# Substitutions in a minibinder against UPF0235 protein G4N95_07930

A leucine on one strand of UPF0235 protein G4N95_07930, from an Anaerolineae bacterium, lay beneath side chains from both of the first two helices of a 71-residue minibinder. Around it, the target site consisted mostly of strands and their adjoining loops. All structures and effects described here were computed, and none was measured by experiment.

Target sequence: MIRKKHPFTKGEKGAALAIRLIPRASKNEIVKVMDDGTVRIRITAPPVEGKANRALIKYLSKILDVSQSKIEIVAGKKSKNKLISIIGLNSRTVQKMILDKISRDSS

Starting binder: EEESEEEERLYELVQSILEVLSEIAEYSTELFKFLIKRLGEIVEDEDEDSEARLEIFLGEVESVVEELKNQ

This is the structural model for those sequences.
Amino acid sequence: MIRKKHPFTKGEKGAALAIRLIPRASKNEIVKVMDDGTVRIRITAPPVEGKANRALIKYLSKILDVSQSKIEIVAGKKSKNKLISIIGLNSRTVQKMILDKISRDSS
Amino acid sequence: EEESEEEERLYELVQSILEVLSEIAEYSTELFKFLIKRLGEIVEDEDEDSEARLEIFLGEVESVVEELKNQ
């Protein structure tokens, strides 16, 4: 009869990012958040055969601490300008984590 | 680089839509998933109508969030 106090809220959170990808970089890094909110990201992988896309997903998985299966490129798979969906985090959390990463790397 | 003005306007509009979708996600993750995929389809088309389609889509998702708030 007594239930745990874990409410069954609709549980998965969701966020989206617009990314401007810079491939063939010397290191993986988040460069900045542009004035329009687009996140400029450098990836070492070349822009061939989906290598840059896979490296981007892996990088985002690492910095956001979410499974790669929760990250999807919903537009721009063949473009440097990409739309990314992320399940498991809300938008506020994703933005905070991105800004924190930029701050740590600037130091 | 000069083509970036048109690209910049397009991504400003996309960013406005993303803000609305983030709000929708707080009400329904499933609706968010559906709408983000629809946005991706519009952006992927890359036709000369993309800006107009995005403006229409923005109005549609704004209406959705207003309906969700009124429940």
């Amino acid at each position: 009869m007594i239930r745990k106090k874990h409410p069954f809220t609709k549980g998965e959170k969701g966020a989206a990012l617009a990314i401007r990808l810079i491939p063939r970089a010397s290191k993986n890094e988040i460069v900045k958040v542009m004035d329009d909110g687009t996140v400029r990201i450098r990836i070492t992988a070349p822009p061939v055969e989906g290598k840059a896309n896979r490296a981007l997903i892996k990088y985002l998985s690492k910095i956001l601490d979410v499974s790669q299966s929760k990250i999807e490129i919903v537009a721009g798979k063949k473009s440097k300008n990409k739309l990314i969906s992320i399940i498991g985090l809300n938008s506020r959390t994703v933005q905070k984590m991105i800004l924190d990463k930029i701050s740590r790397d600037s130091s | 680089e000069e083509e970036s003005e048109e690209e910049e306007r397009l991504y400003e509009l996309v960013q406005s839509i993303l803000e609305v979708l983030s709000e929708i996600a707080e009400y329904s993750t499933e609706l968010f998933k559906f709408l983000i995929k629809r946005l991706g389809e519009i952006v992927e088309d890359e036709d000369e109508d993309s800006e107009a389609r995005l403006e229409i889509f923005l109005g549609e998702v704004e209406s959705v969030v207003e309906e969700l708030k009124n429940q």

In the starting model, binder V14, L39 and V43 gathered at that leucine, target L83, while binder F32 lay across target G14, A15, A16 and I87. Each design was built on the best one so far, called the reference, and compared with it. All substitutions were in the binder.

## 1. E26→L

Binder E26, in helix 1, had no steady contact with the target. According to the model, E26→L likely had little or no effect on binding, and the starting design remained the reference.

The leucine packed against target K13, and binder A25 gained a backbone hydrogen bond to target E12. Elsewhere, binder V14 left target L83, binder V43 left target A75, and binder Q15 lost its hydrogen bond to target T38. The gains and losses may have cancelled.

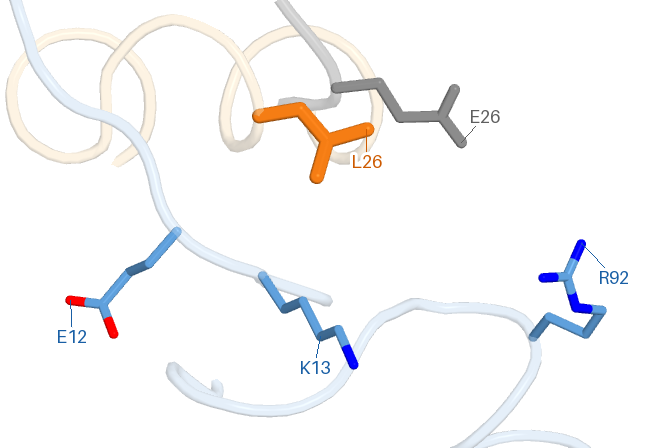
E26→L near target E12, K13 and R92, with the old side chain in gray, the new one in orange and target residues in blue. In every panel, a dashed line is a polar contact in that particular model; the description keeps to bonds found in a majority of the models.

## 2. A25→R and L39→F

Binder A25, in helix 1, rested on target G14, and binder L39, in helix 2, on target L83. Carrying both substitutions, the binder was predicted to be greatly impaired relative to the reference.

The model could not place it reliably. An alanine lying against a glycine usually leaves little room for arginine, and phenylalanine is broader and stiffer than leucine. Either change could have pushed the surfaces apart.

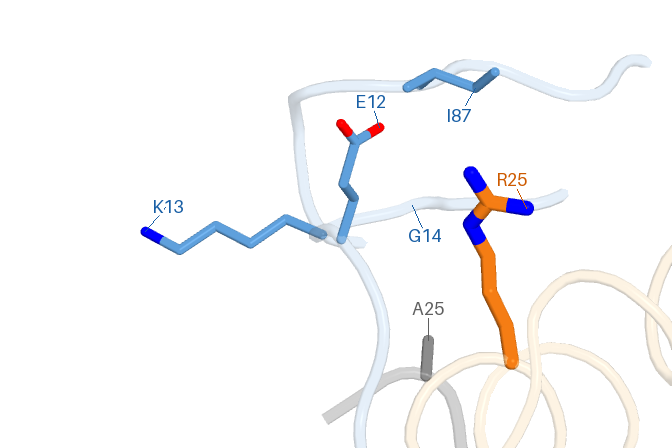
A25→R beside target E12, K13, G14 and I87.

## 3. F32→W

Binder F32, in helix 2, covered target G14, A15, A16 and I87. Under F32→W, the computed affinity moved downward.

Tryptophan reached the same residues, but binder A25 came away from target G14, and binder I36 from target S85. The larger ring probably propped the binder up enough to loosen the packing on either side.

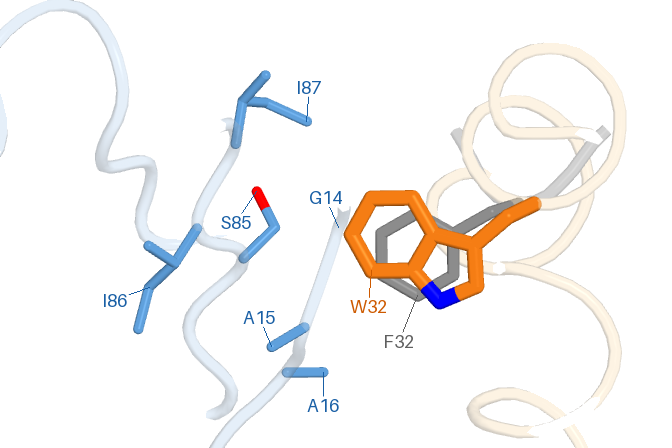
F32→W among target G14, A15, A16, S85 and I87.

## 4. Q15→E and E44→H

Binder Q15, in helix 1, lay against target D36 and G37 and hydrogen-bonded to target T38. Binder E44, in helix 2, hydrogen-bonded to the backbone of target G76. With both substitutions in place, predicted binding fell sharply.

No dependable binding arrangement emerged. Glutamate would have brought a negative charge close to target D36, and histidine may not have replaced the bond to the target backbone. Their effects could not be separated.

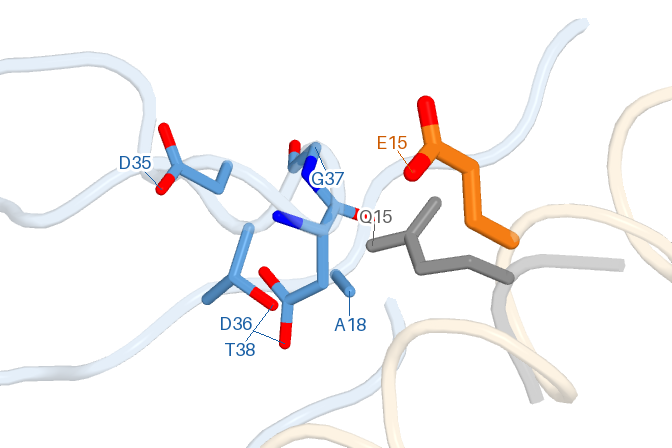
Q15→E near target D35, D36, G37 and T38.

## 5. T29→Y

Binder T29, in helix 2, packed against target E12 and hydrogen-bonded to its backbone. From what the model said, T29→Y likely diminished binding a great deal.

The position of the binder became uncertain. Threonine holds its hydroxyl near the main chain, whereas tyrosine carries it at the far end of a ring, probably too far out to make the same bond against this loop.

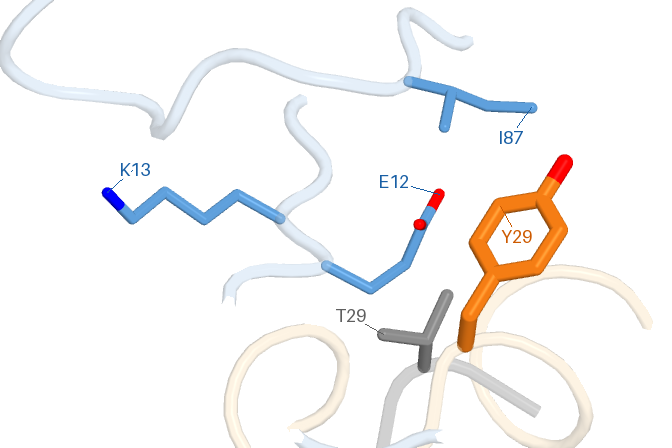
T29→Y beside target E12, K13 and I87.

## 6. L18→I and F32→S

Binder L18, in helix 1, only grazed target A16, L17, A18 and L83, while binder F32 covered the patch around target A15. With this pair, the binder was modelled as far weaker than the reference.

The model did not settle on a complex. Serine would have left most of the ring's space empty, which seemed the likelier cause, although the branched isoleucine may also have fitted poorly.

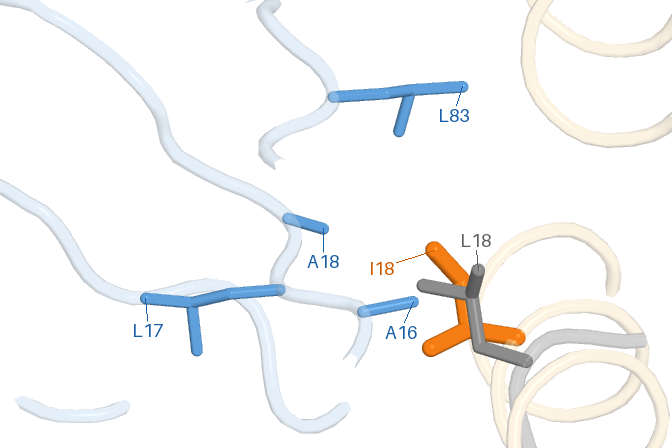
L18→I near target A16, L17, A18 and L83.

## 7. Q15→F and S22→Y

Binder Q15 met target D36, G37 and T38, and binder S22, also in helix 1, just brushed target S91. Under the two substitutions, the expected affinity moved far downward.

The binder shifted on the target. Its F15 now packed against target T9 and L83, while its Y22 lay along target K13, G14, A15 and I87, hydrogen-bonding to target S85 and the A15 backbone. Binder Y11, A25 and F32 lost contact with target N81, G14 and A15, respectively. The new rings apparently found room only by displacing a better arrangement.

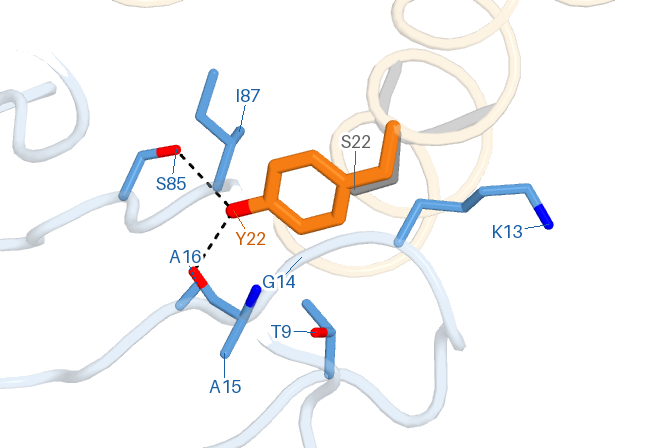
S22→Y with target K13, G14, A15, S85 and I87, the old binder laid onto the new pose.

## 8. Q15→I and V43→L

Binder Q15 held its hydrogen bond to target T38, and binder V43, in helix 2, sat against target A75 and L83. With Q15→I and V43→L in place, computed binding dropped steeply.

There was no trustworthy placement to inspect. Isoleucine could not supply the hydrogen bond and is bulky near the backbone, while leucine may have been too long for valine's space. Neither could be singled out.

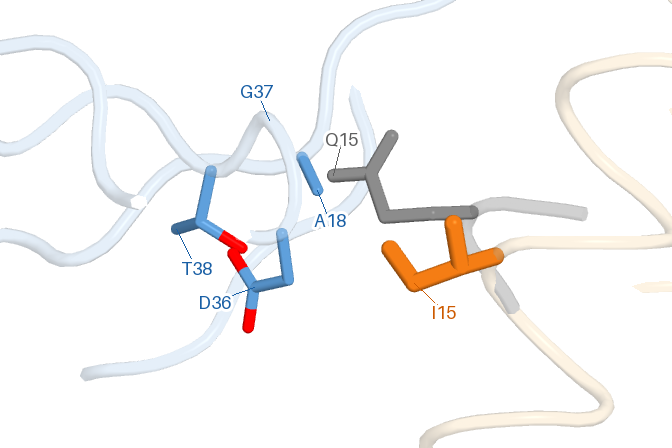
Q15→I near target A18, D36, G37 and T38.

## 9. L39→K

Binder L39 made a leucine-to-leucine contact with target L83. The model indicated that L39→K likely weakened binding severely.

It found no convincing way to dock the binder. Burying a charge against a hydrocarbon side chain is costly, and the position probably needed a nonpolar residue.

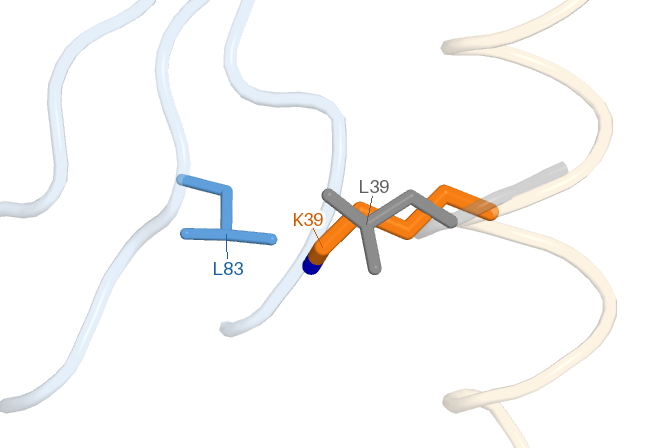
L39→K beside target L83, the variant laid onto the earlier design's pose.

## 10. F32→I

The ring of binder F32 spanned target G14, A15, A16 and I87. Carrying F32→I, the binder was predicted to be heavily impaired.

Its location on the target was left unresolved. Glycine and alanine present a shallow surface close to the backbone, which a flat ring can cover. Together with the tryptophan result, this suggested that size and shape mattered here as well as hydrophobicity.

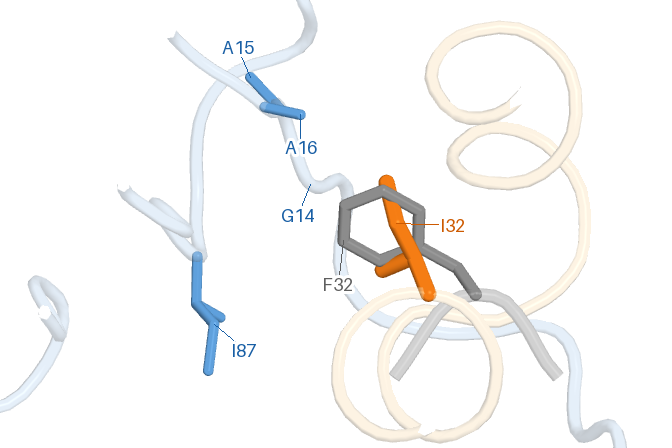
F32→I over target G14, A15, A16 and I87.

## 11. S22→N

Binder S22 made only glancing contact with target S91. Under S22→N, the modelled affinity moved strongly upward, and this design became the reference.

Asparagine packed against target S91 and hydrogen-bonded both to it and to the backbone of target A16. The amide apparently reached polar groups on the target strand that serine was too short for, without the bulk of the tyrosine in design 7.

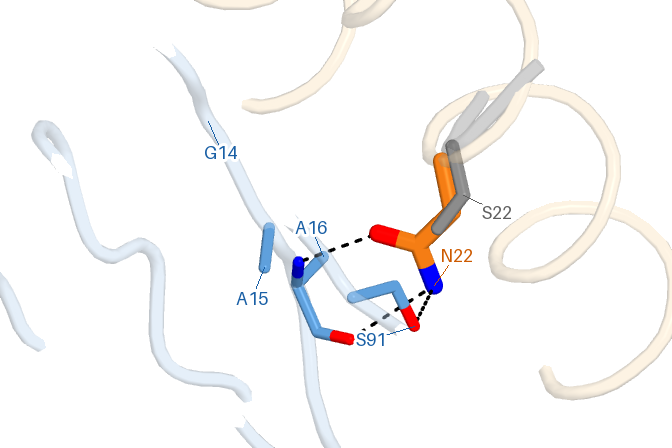
S22→N with target G14, A15, A16 and S91.

## 12. A52→Q

Binder A52, in helix 3, had no lasting contact with the target. With A52→Q in place, predicted binding stayed about level, and the reference was unchanged.

Glutamine made no steady contact either, probably because the position lay away from the interface.

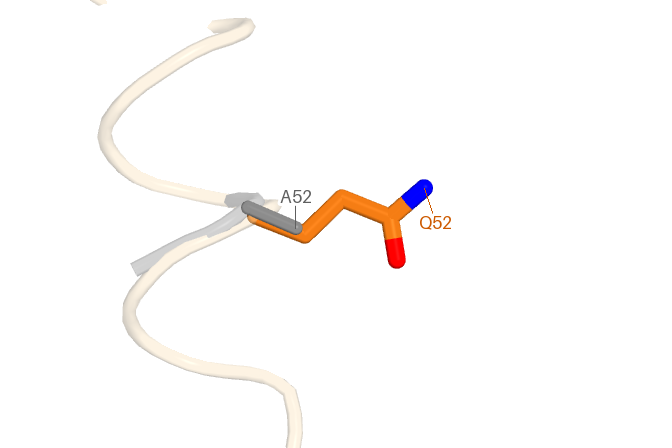
A52→Q, with no target residue close enough to be drawn.

## 13. N22→S and Y27→W

Binder N22 linked target S91 and the A16 backbone, whereas binder Y27, in helix 1, had no steady partner on the target. From what the model said, the pair likely reduced binding greatly.

Serine still hydrogen-bonded to target S91 but missed the backbone. Tryptophan touched target K5, and binder F32 lost a contact that it had with target S85 in the reference. Given design 11, the reversion could plausibly explain the decline, though the tryptophan's own effect was unknown.

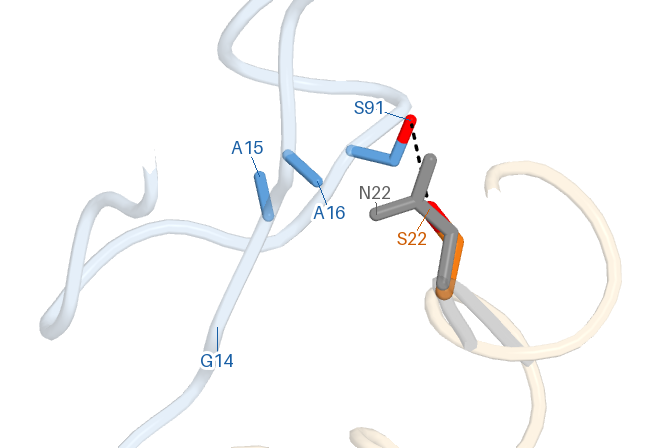
N22→S near target G14, A15, A16 and S91.

## 14. G40→V

Binder G40, in helix 2, lightly touched target V74 and A75. Carrying G40→V, the binder was computed to be much poorer than the reference.

Valine packed against target V74, but binder F32 and I36 both left target S85, and binder E44 stopped packing against target A75. The side chain probably acted as a wedge where glycine had let the helix lie close.

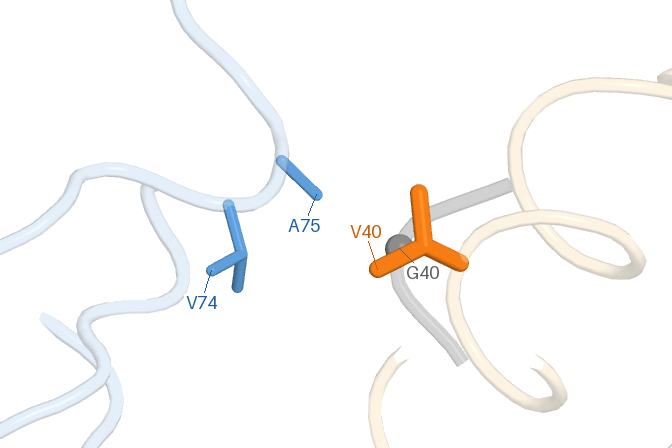
G40→V facing target V74 and A75.

## 15. Q15→M and K37→D

In the reference, binder Q15 packed against target D36 and hydrogen-bonded to its backbone and to target T38. Binder K37, in helix 2, had no steady target contact. Under both substitutions, the predicted affinity moved upward, and this design became the reference, retaining N22.

Methionine packed against target A18 and G37, a small-residue surface that may suit a flexible, unbranched chain. Aspartate sat near the like charge of target E72, which offered no explanation for the gain. Binder E26 gained a salt bridge to target R92, and binder T29 and E30 reached target K13 and F8, respectively. Some contacts went, including the hydrogen bond from binder N22 to target S91. Neither substitution was tested alone, so the credit belonged to the pair.

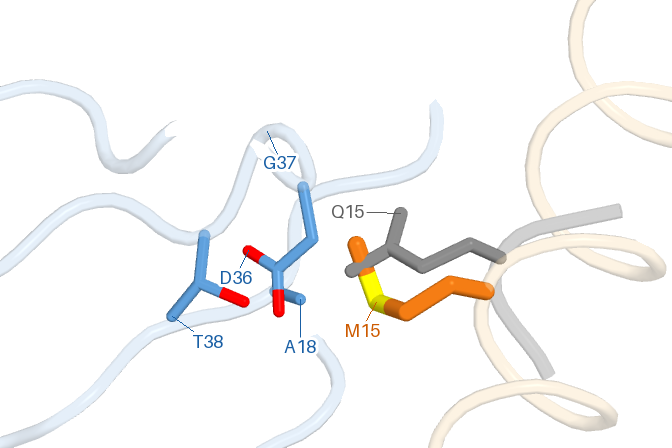
Q15→M with target A18, D36, G37 and T38.

## 16. G40→K and E44→I

Binder G40 skimmed target V74 and A75, while binder E44 packed against target A75 and hydrogen-bonded to the G76 backbone. With G40→K and E44→I in place, expected binding fell a long way.

The binder moved on the target. Lysine packed against target E72 and V74 and formed a salt bridge with E72, but binder K33 lost its own bridge to that residue. Isoleucine held no steady contact, and binder M15 and E30 left target G37 and F8. Crowding at position 40, as inferred for valine, and the missing backbone bond may both have contributed.

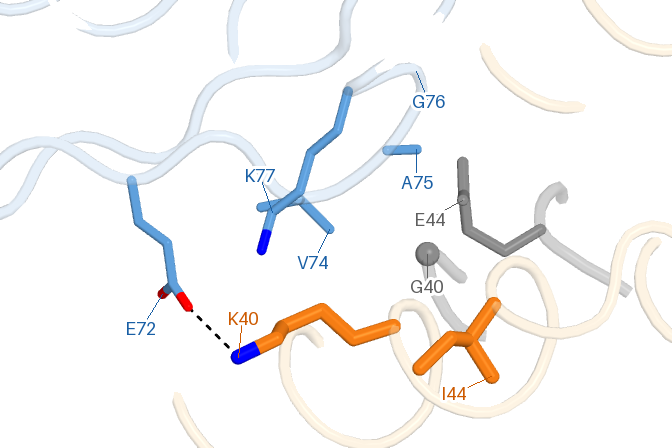
G40→K and E44→I near target E72, V74, A75 and G76.

## The resulting binder

Design 15 was the best overall, carrying S22→N, Q15→M and K37→D. Its interface was modelled with confidence, and it was predicted to bind far better than the starting design.

Final binder: EEESEEEERLYELVMSILEVLNEIAEYSTELFKFLIDRLGEIVEDEDEDSEARLEIFLGEVESVVEELKNQ

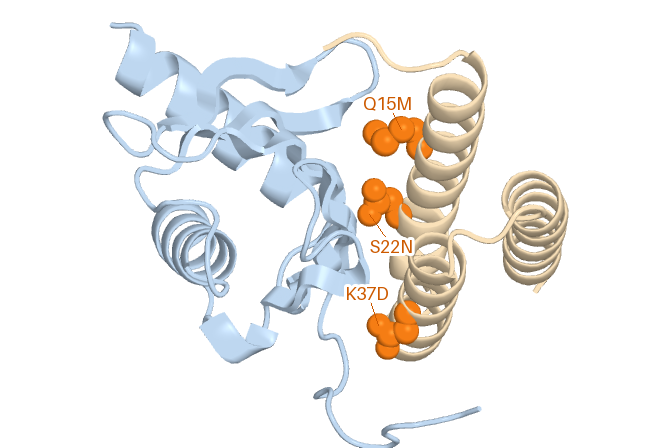
The final complex, with the target in pale blue, the binder in pale orange and the side chains that differ from the start as orange spheres.

## What the predictions favored

The predictions favored two helices lying close to the target's strands. The clearest gain came from asparagine at binder position 22, hydrogen-bonded to the backbone of target A16. Position 32 called for phenylalanine over target G14, A15 and A16, since both tryptophan and isoleucine fared worse. Position 29 favored a small hydroxyl-bearing residue at the target E12 backbone, and position 40 favored glycine opposite target V74.

The best design also kept aliphatic binder residues V14 and L39 on target L83, I36 on target V74 and S85, and V43 on target A75. Methionine at binder position 15 was supported only together with D37. Binder E3, E26 and K33 formed salt bridges with target R20, R92 and E72, and binder E44 bonded to the target G76 backbone, though no design established their individual value.

The predictions argued against a charge at binder position 39, against added bulk at positions 29, 32 and 40, and against gaining a local contact at the cost of the surrounding packing.